# Minibinder mutations against a Delftia META domain-containing protein

Target, a META domain-containing protein from Delftia: MEHIASQSALPHQNKDAEYLSAYEWNLQQAFDAVGKEKTNWKTPDSPSIKLWFSKDGDFGTRICNFMKWKYEMDADGSLQIKPGIYTMAGCPEPLMELQKWASDLLSRKFHYTLTTAITNVPPHLQLRFADGSRWELKGEPTSKTK

Starting minibinder, 86 residues: KKYKFELEVEAPDGKKYTVELYIDKDDDGASLWAYIYDEDGNKVYPEDGSVTILIQQLDNDTFTPYVLVKDKNGNESLTVYDLNLQ

In silico complex, binder last:
């Protein structure tokens, strides 16, 4: 008689949150829902887009304004996003449009794939958003967890 | 669905500002942005430091803007709004 363990315990979800919290995630490429690369964030006047995660279930970014959400990881590799906190300074129009673009993607449920670092290869984070677009990010170790 | 709010606030020295707050949301997510104007209709930018806004979203329909206005003497006033979007 053969028994198949069809469901594994997912201790990796807690390990992923801990791993994510050890890095600052720098956007490298973004693609829209039809696979066309988006470069709206790469202008000379745009800041680097960086995401951070905490083990406490927070994640956020600052483009012009600060944005932070609560997240919960599900077993299927998705992040359920909860209502957030925002600053709303009157930013220059290009930064406001960039912030609007990012918040529209980040405030909704998305899926992730984490590739941990190996020798001479930094960790990589892929985010797949509700509209079918995706971001490819590179992890840089943080000197402090804040 | 897109929502627009005009929030009028006043610094302790009596100087007034208008915050045009926009919220574009559905059941699954939200985008927020704002423009700030002084009494003369000039835009106020973050580096000015005169108007600071923090918005807490309590649930899908409920937003609480906290608007802090600082005058040139460093005195501050805080106004709190309760926006219920249906």
């Amino acid at each position: 008689m053969e028994h198949i363990a069809s469901q594994s315990a997912l201790p990796h979800q807690n390990k992923d949150a801990e791993y994510l919290s050890a890095y600052e995630w720098n956007l490298q490429q973004a693609f829209d829902a039809v696979g066309k690369e988006k470069t709206n964030w790469k202008t000379p006047d745009s800041p680097s887009i960086k995401l951070w995660f905490s083990k406490d279930g927070d994640f956020g970014t600052r483009i012009c304004n600060f944005m932070k959400w609560k997240y919960e990881m599900d077993a299927d590799g998705s992040l359920q996003i909860k209502p957030g906190i925002y600053t709303m300074a009157g930013c220059p129009e290009p930064l406001m449009e960039l912030q609007k673009w990012a918040s529209d993607l980040l405030s909704r449920k998305f899926h992730y794939t984490l590739t941990t670092a190996i020798t001479n290869v930094p960790p990589h984070l892929q985010l797949r958003f509700a509209d079918g677009s995706r971001w490819e990010l590179k992890g840089e170790p943080t000197s402090k967890t804040k | 669905k897109k929502y627009k709010f005009e929030l009028e606030v006043e610094a302790p020295d009596g100087k007034k500002y208008t915050v045009e707050l926009y919220i574009d949301k559905d059941d699954d997510g939200a985008s927020l942005w704002a423009y700030i104007y002084d009494e003369d209709g000039n835009k106020v930018y973050p580096e000015d430091g005169s108007v600071t806004i923090l918005i807490q979203q309590l649930d899908n329909d409920t937003f609480t803007p906290y608007v802090l206005v600082k005058d040139k003497n460093g005195n501050e006033s805080l106004t709190v709004y309760d926006l219920n979007l249906q």

The site comprised a target strand (I85 to T87), the loops on either side (P83, G84 and M88 to P92), a helical face running from E93 to S107, and R108 just beyond. Binder strand 4 paired with this stretch through backbone hydrogen bonds, while strand 3 lay across target M88 and the helix. All structures and binding effects described here were computed, not measured.

Each trial mutated the best design so far, called the reference. Mutations always refer to binder residues.

## Strand 4 beside target P83 to T87

Trial 1, Q57M, gave a predicted loss of affinity. The glutamine had rested against target P83, paired its backbone with G84 and hydrogen-bonded to Y86. Methionine, which lacks the polar amide, kept only the P83 contact. Binder Y35 also lost its bond to target E93, and new contacts near target R108 apparently did not compensate. The starting design remained the reference.

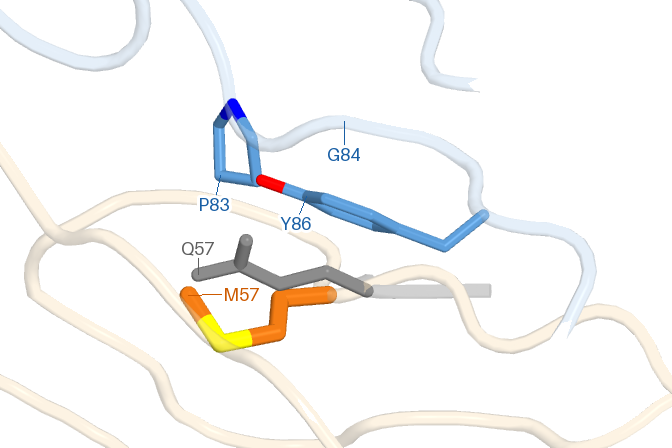
Q57M beside target P83, G84 and Y86, with the old side chain in gray, the new one in orange and target residues in blue. Only one of the repeated predictions is pictured each time, with dashes for its possible hydrogen bonds; the discussion ignores those that don't recur across predictions.

In trial 2, L54F left the modelled hold on the target about as it was. Leucine had lain against target I85, whereas phenylalanine only brushed Y86 and T87. This suggested that the I85 contact contributed little. The mutation was not kept.

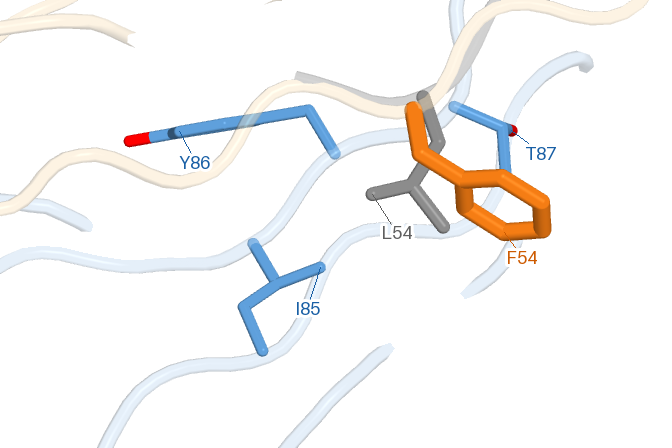
L54F with target I85, Y86 and T87.

Trial 3 looked at L58H, and the prediction was enhanced binding. Both leucine and histidine merely grazed target P83 from strand 4, so the contacts did not explain the gain. This variant became the reference.

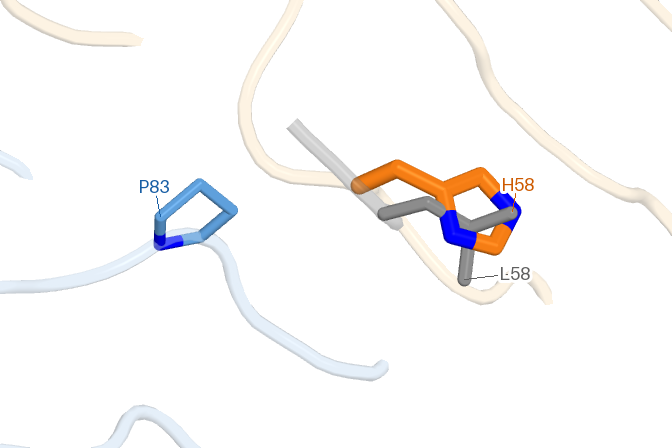
L58H near target P83.

## Strand 3 and its neighbours

The main finding for Y35R, trial 4, was a much weaker predicted interaction. Tyrosine on strand 3 had hydrogen-bonded to target E93. Arginine formed a salt bridge there instead, as did binder K43, but binder L21 lost target M88 and hydrogen bonds to target Q99 and S103 disappeared. An exposed salt bridge often earns little, because both charges must give up water, and a flexible arginine may have been a poor substitute for the rigid ring. Y35 stayed.

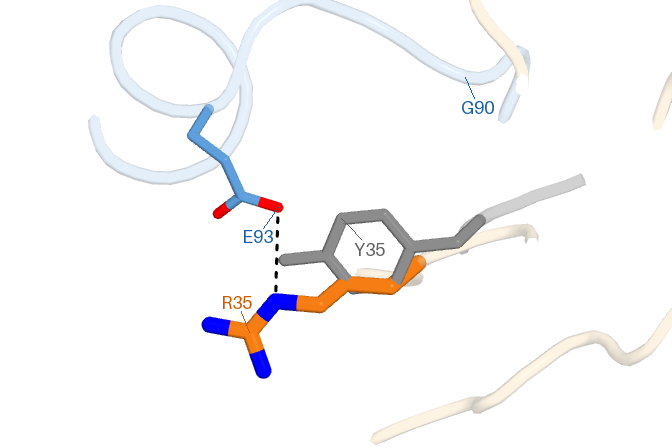
Y35R with target G90 and E93.

In trial 5, D28E/I55V was set against the reference, and its computed binding was far inferior. Loop position 28 had only marginal contact with target S107 and R108 as either acid. On strand 4, valine kept the backbone bond to target Y86 but no longer reached M88 as isoleucine had, and binder L32 lost its backbone bond to target Q99. Poorer coverage of M88 was a plausible cause, although the mutations were not tested separately. Neither was kept.

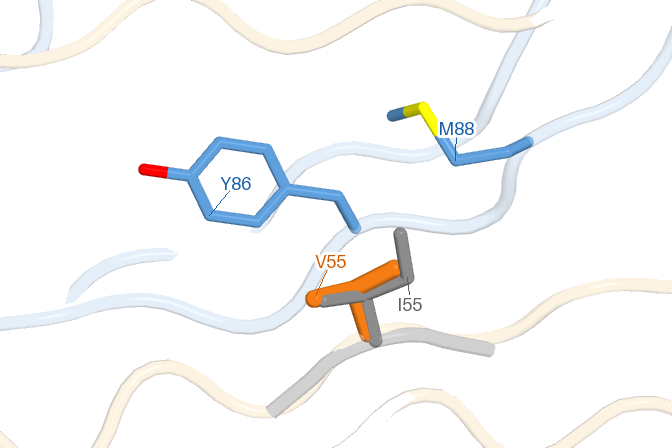
I55V with target Y86 and M88.

Incorporating G29Y in trial 6 was predicted to reduce affinity sharply. The glycine, on strand 3, had sat at the fringe of target S107 and R108. With tyrosine, the binder could not be placed reliably, so its contacts could not be read. The ring may have lacked room, or the backbone may have needed a conformation that favors glycine. G29 was retained.

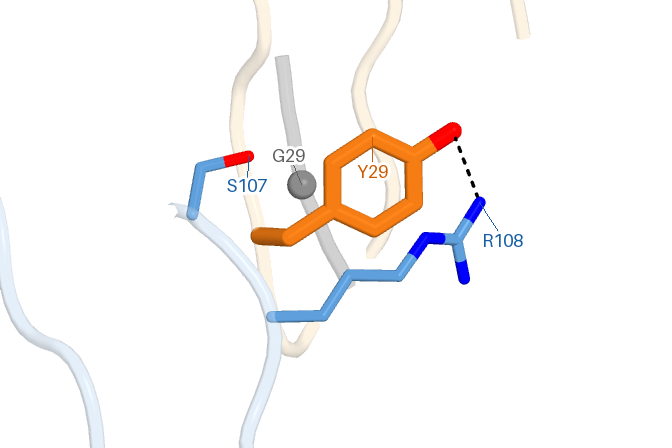
G29Y near target S107 and R108.

## Around target Y86 and M88

Trial 7, L32M, gave a large predicted loss of affinity. Both side chains lay against target Y86 and M88 from strand 3, but the methionine variant lacked this position's backbone bond to target Q99. Binder L21 also lost target M88, and binder S31 lost its hydrogen bond to target S103, while a few packing contacts appeared elsewhere. The longer, unbranched chain may have fitted less snugly. The mutation was dropped.

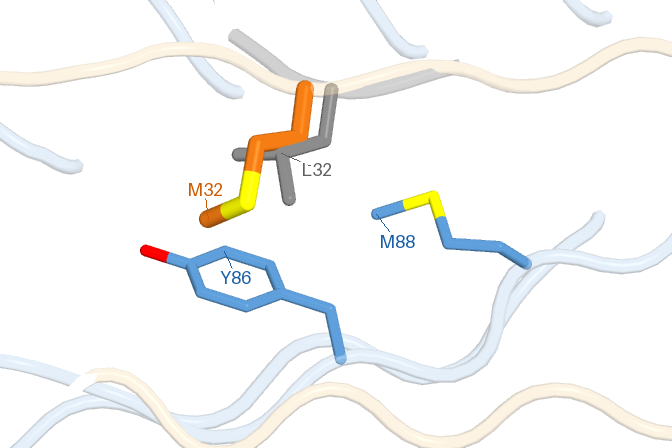
L32M against target Y86 and M88.

In trial 8, P46A/S50A/I53V tightened the modelled hold on the target. In the binder loop, proline had leaned on target A89, whereas alanine made a backbone hydrogen bond with G90, and neighbouring binder Y45 settled against target C91. Position 50 had no lasting contact before or after. On strand 4, valine kept both the backbone bond and the side-chain contact with target M88.

Unlike proline, alanine has a backbone NH to donate, which made the loop change an attractive explanation, though no variant isolated it. All three mutations entered the reference.

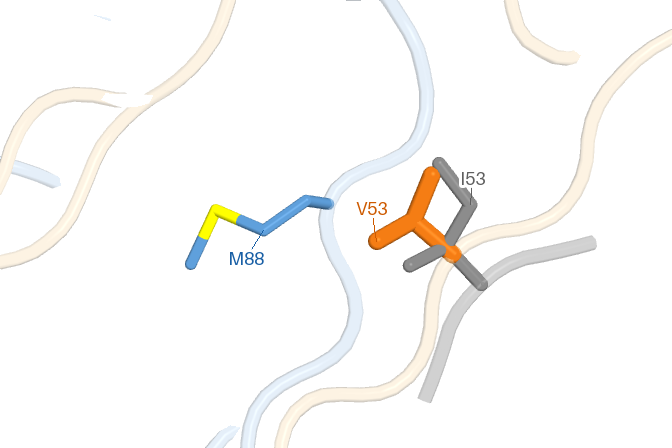
I53V against target M88.

Trial 9 looked at L32M in this new background, and the prediction was greatly reduced binding. Methionine again touched target Y86 and M88, and binder Y45 and I55 gained contacts with target G90 and Y86, respectively. This time there was no Q99 bond to lose, so that bond could not explain both results. The contacts showed no clear cause, leaving side-chain shape as the likelier inference. L32 stayed.

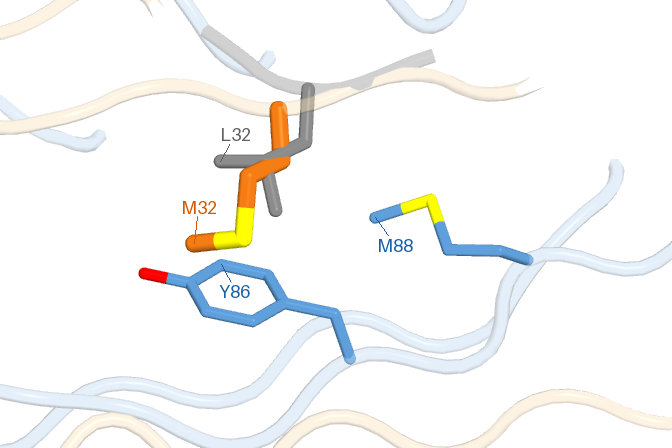
L32M in the trial 9 variant, with target Y86 and M88.

For D26E/L32I/Q56I, trial 10, the notable result was a greatly weakened interaction in the model. On strand 2, glutamate touched target R108 without the salt bridge that aspartate had made, although binder D28 picked one up. Isoleucine at 32 still met target Y86 and M88. On strand 4, Q56 had lain against target I85, while isoleucine only skimmed G84. The result was consistent with a preference for leucine at 32, but any of the three could have been responsible, and none was kept.

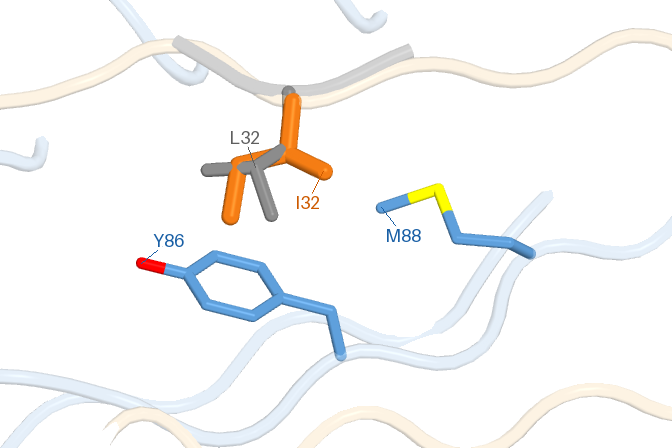
L32I with target Y86 and M88.

## Strand 3 along the target helix

The A30E variant of trial 11 was compared with the reference, and its predicted binding was far inferior. Alanine had made a backbone hydrogen bond to target S107. Glutamate kept it, added another to S103 and hydrogen-bonded to Y86. The contacts alone therefore did not explain the loss. One possibility was that tucking a carboxylate beside Y86 cost more in lost hydration than the new bonds repaid. The mutation was discarded.

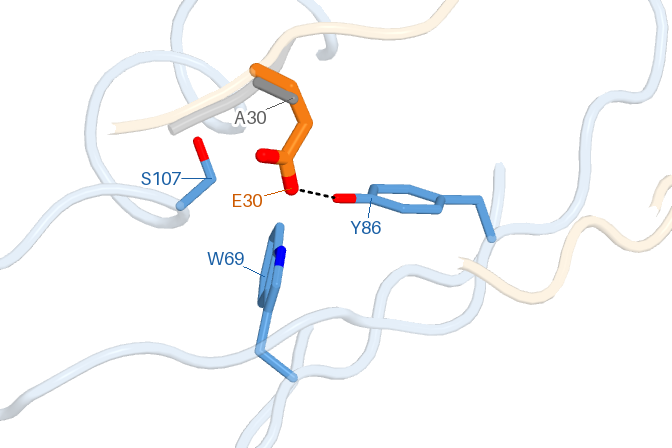
A30E among target W69, Y86 and S107.

Incorporating A30I/S31A/H58L in trial 12 was not predicted to alter affinity appreciably. Isoleucine at 30 made backbone bonds to target S103 and S107. Serine at 31 had hydrogen-bonded to target S103 and the backbone of K100, residues that alanine scarcely reached. Position 58 still only grazed target P83. Since H58L reversed an earlier gain, opposing effects may have cancelled. Position 30 seemed able to hold a larger uncharged side chain, but the reference was unchanged.

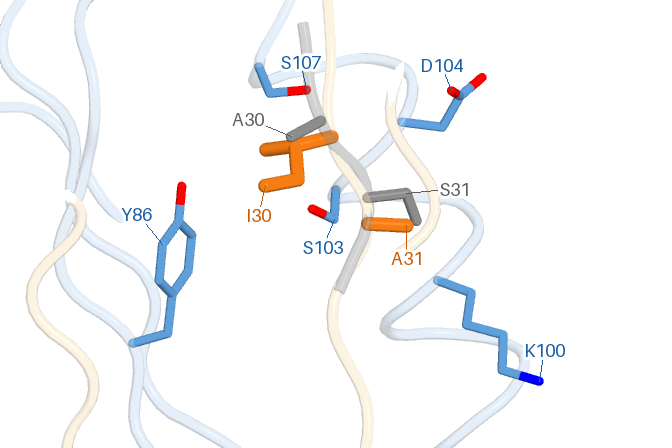
A30I/S31A with target Y86, K100, S103, D104 and S107.

Trial 13, S31V, gave a predicted gain in affinity. Valine gave up the serine's hydrogen bonds and nestled against target K100 and D104. Even charged residues offer nonpolar carbons near the backbone, and covering these may have been worth more than bonds that water could equally supply. Valine also suits a β-strand. V31 was carried forward.

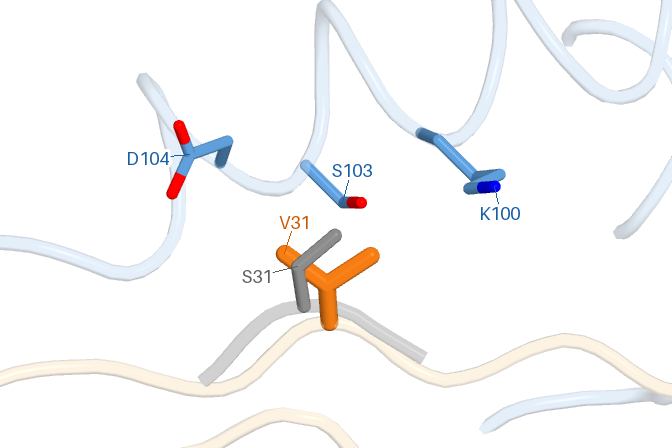
S31V against target K100, S103 and D104.

In trial 14, A30V/V53I made the computed hold on the target tighter. Valine at 30 kept the backbone bond to target S107, and the restored isoleucine at 53 kept the backbone bond and side-chain contact with M88. With the same partners as before, the gain may have come from fuller nonpolar packing or a steadier strand, and it could not be assigned to either mutation. Both entered the reference.

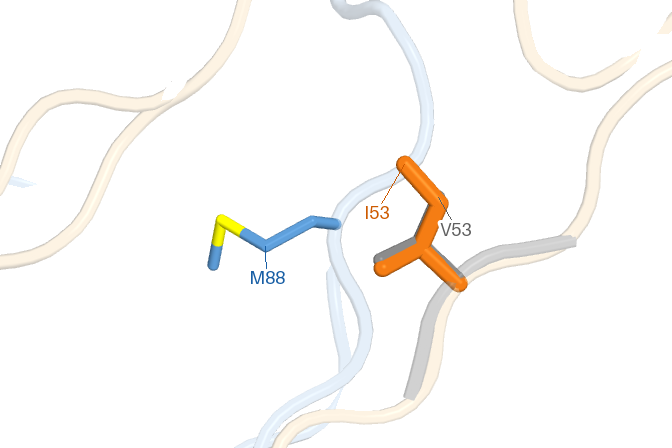
V53I against target M88.

## Along the target from P83 to E93

Trial 15 looked at Y35R/I53F/Q57N, and the prediction was much reduced binding. Arginine again replaced the hydrogen bond to target E93 with a salt bridge. Phenylalanine kept the contacts of position 53 with target M88, but binder L21 and L32 both lost touch with that methionine. Asparagine, shorter than glutamine, retained target P83 but none of the bonds to G84 and Y86. Y35R had already been very costly alone, so the result said little about the other two mutations. None was kept.

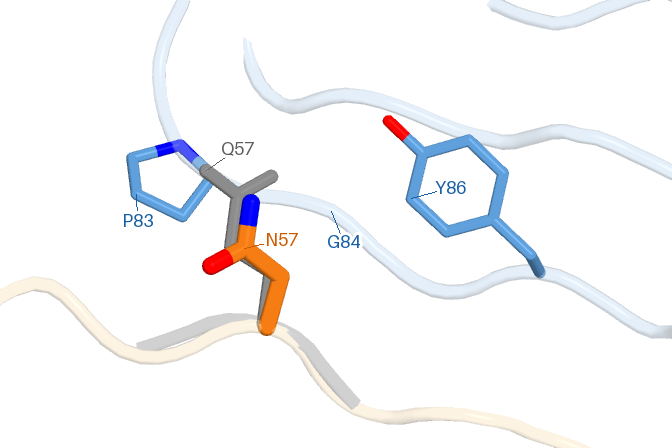
Q57N with target P83, G84 and Y86.

The point to note about Q57V, trial 16, was that it greatly weakened the predicted interaction. Valine touched target P83 and Y86 and preserved the backbone pairing with G84, but could not make the glutamine's side-chain bonds to Y86 and the G84 backbone. Binder L21 also lost target M88. Every replacement at 57 had lost the Y86 hydrogen bond, suggesting that both the amide and its reach mattered. Q57 stayed.

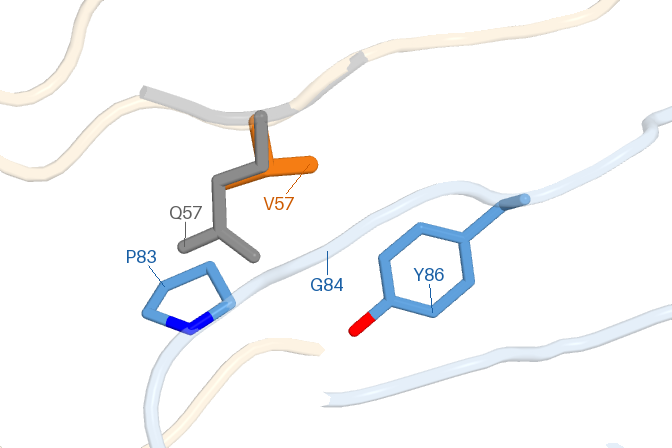
Q57V with target P83, G84 and Y86.

Set against the reference in trial 17, A34R showed far inferior modelled binding. The alanine's methyl group had met target M88 from strand 3. With arginine, no trustworthy arrangement of the complex emerged. A long, charged side chain probably could not fit in this close, nonpolar spot, and A34 was retained.

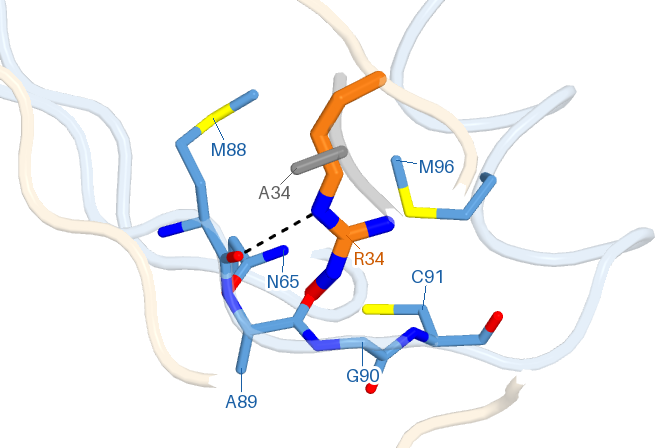
A34R with target N65, M88, A89, G90, C91 and M96.

Incorporating A46W in trial 18 was not expected to alter affinity much. Tryptophan kept the loop's backbone bond to target G90 without finding a partner for its ring, and binder I55 gained contact with target Y86. The position appeared to work through its backbone, whether the side chain was small or large. The mutation was not adopted.

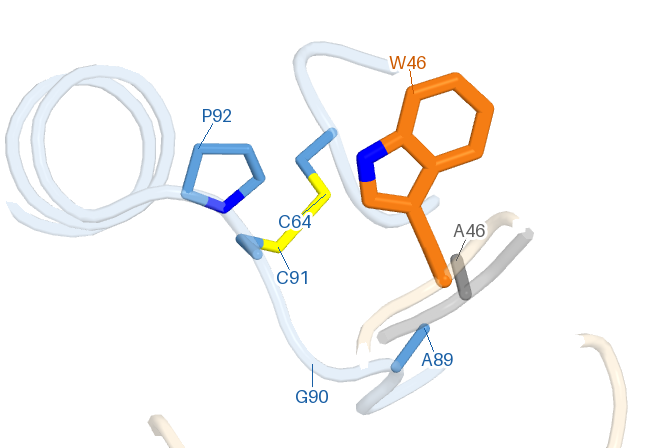
A46W with target C64, A89, G90, C91 and P92.

## The interface as a whole

The best design was the reference set in trial 14, which differed from the start by A30V/S31V/P46A/S50A/L58H. Its predicted binding was far better than that of the starting design, and its interface was modelled with confidence.

Final sequence: KKYKFELEVEAPDGKKYTVELYIDKDDDGVVLWAYIYDEDGNKVYAEDGAVTILIQQHDNDTFTPYVLVKDKNGNESLTVYDLNLQ

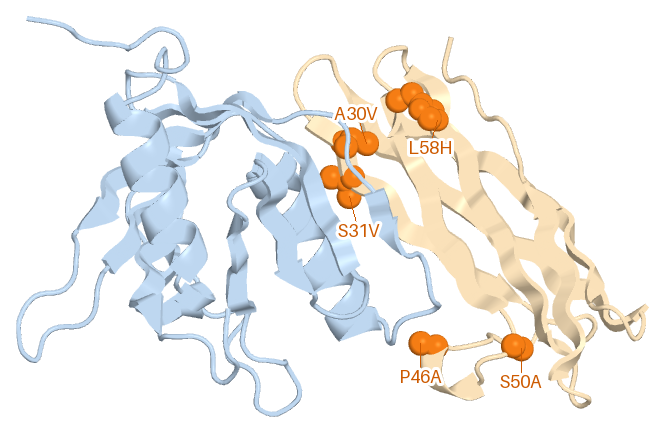
The final complex, with the target in pale blue, the binder in pale orange and side chains that differ from the start as orange spheres.

The predictions favored a binder that pairs its backbone with target G84, Y86 and M88 through positions 57, 55 and 53, and surrounds target M88 with closely fitted nonpolar side chains: L21, L32, A34, I53 and I55. Leucine was preferred at 32, and a small residue at 34. At one end of the paired strand, glutamine at 57 supplied hydrogen bonds to target G84 and Y86, with histidine at 58 favored for unclear reasons. At the other, position 46 bonded to target G90 with either alanine or tryptophan.

Along the target helix, the predictions favored glycine at 29, valine at 31, tyrosine at 35 facing target E93, and an uncharged residue such as valine at 30. Binder W33 against target M96 and K100 was never varied, and the salt bridge from binder D26 to target R108 was never tested alone.

The changes to avoid, on these predictions, were glutamate at 30, arginine at 34 or 35, bulk at 29, methionine at 32, loss of the glutamine at 57, and possibly a shorter side chain at 55. Extra hydrogen bonds or salt bridges were not enough to make a design better, and the models appeared to reward close fit and intact backbone pairing more.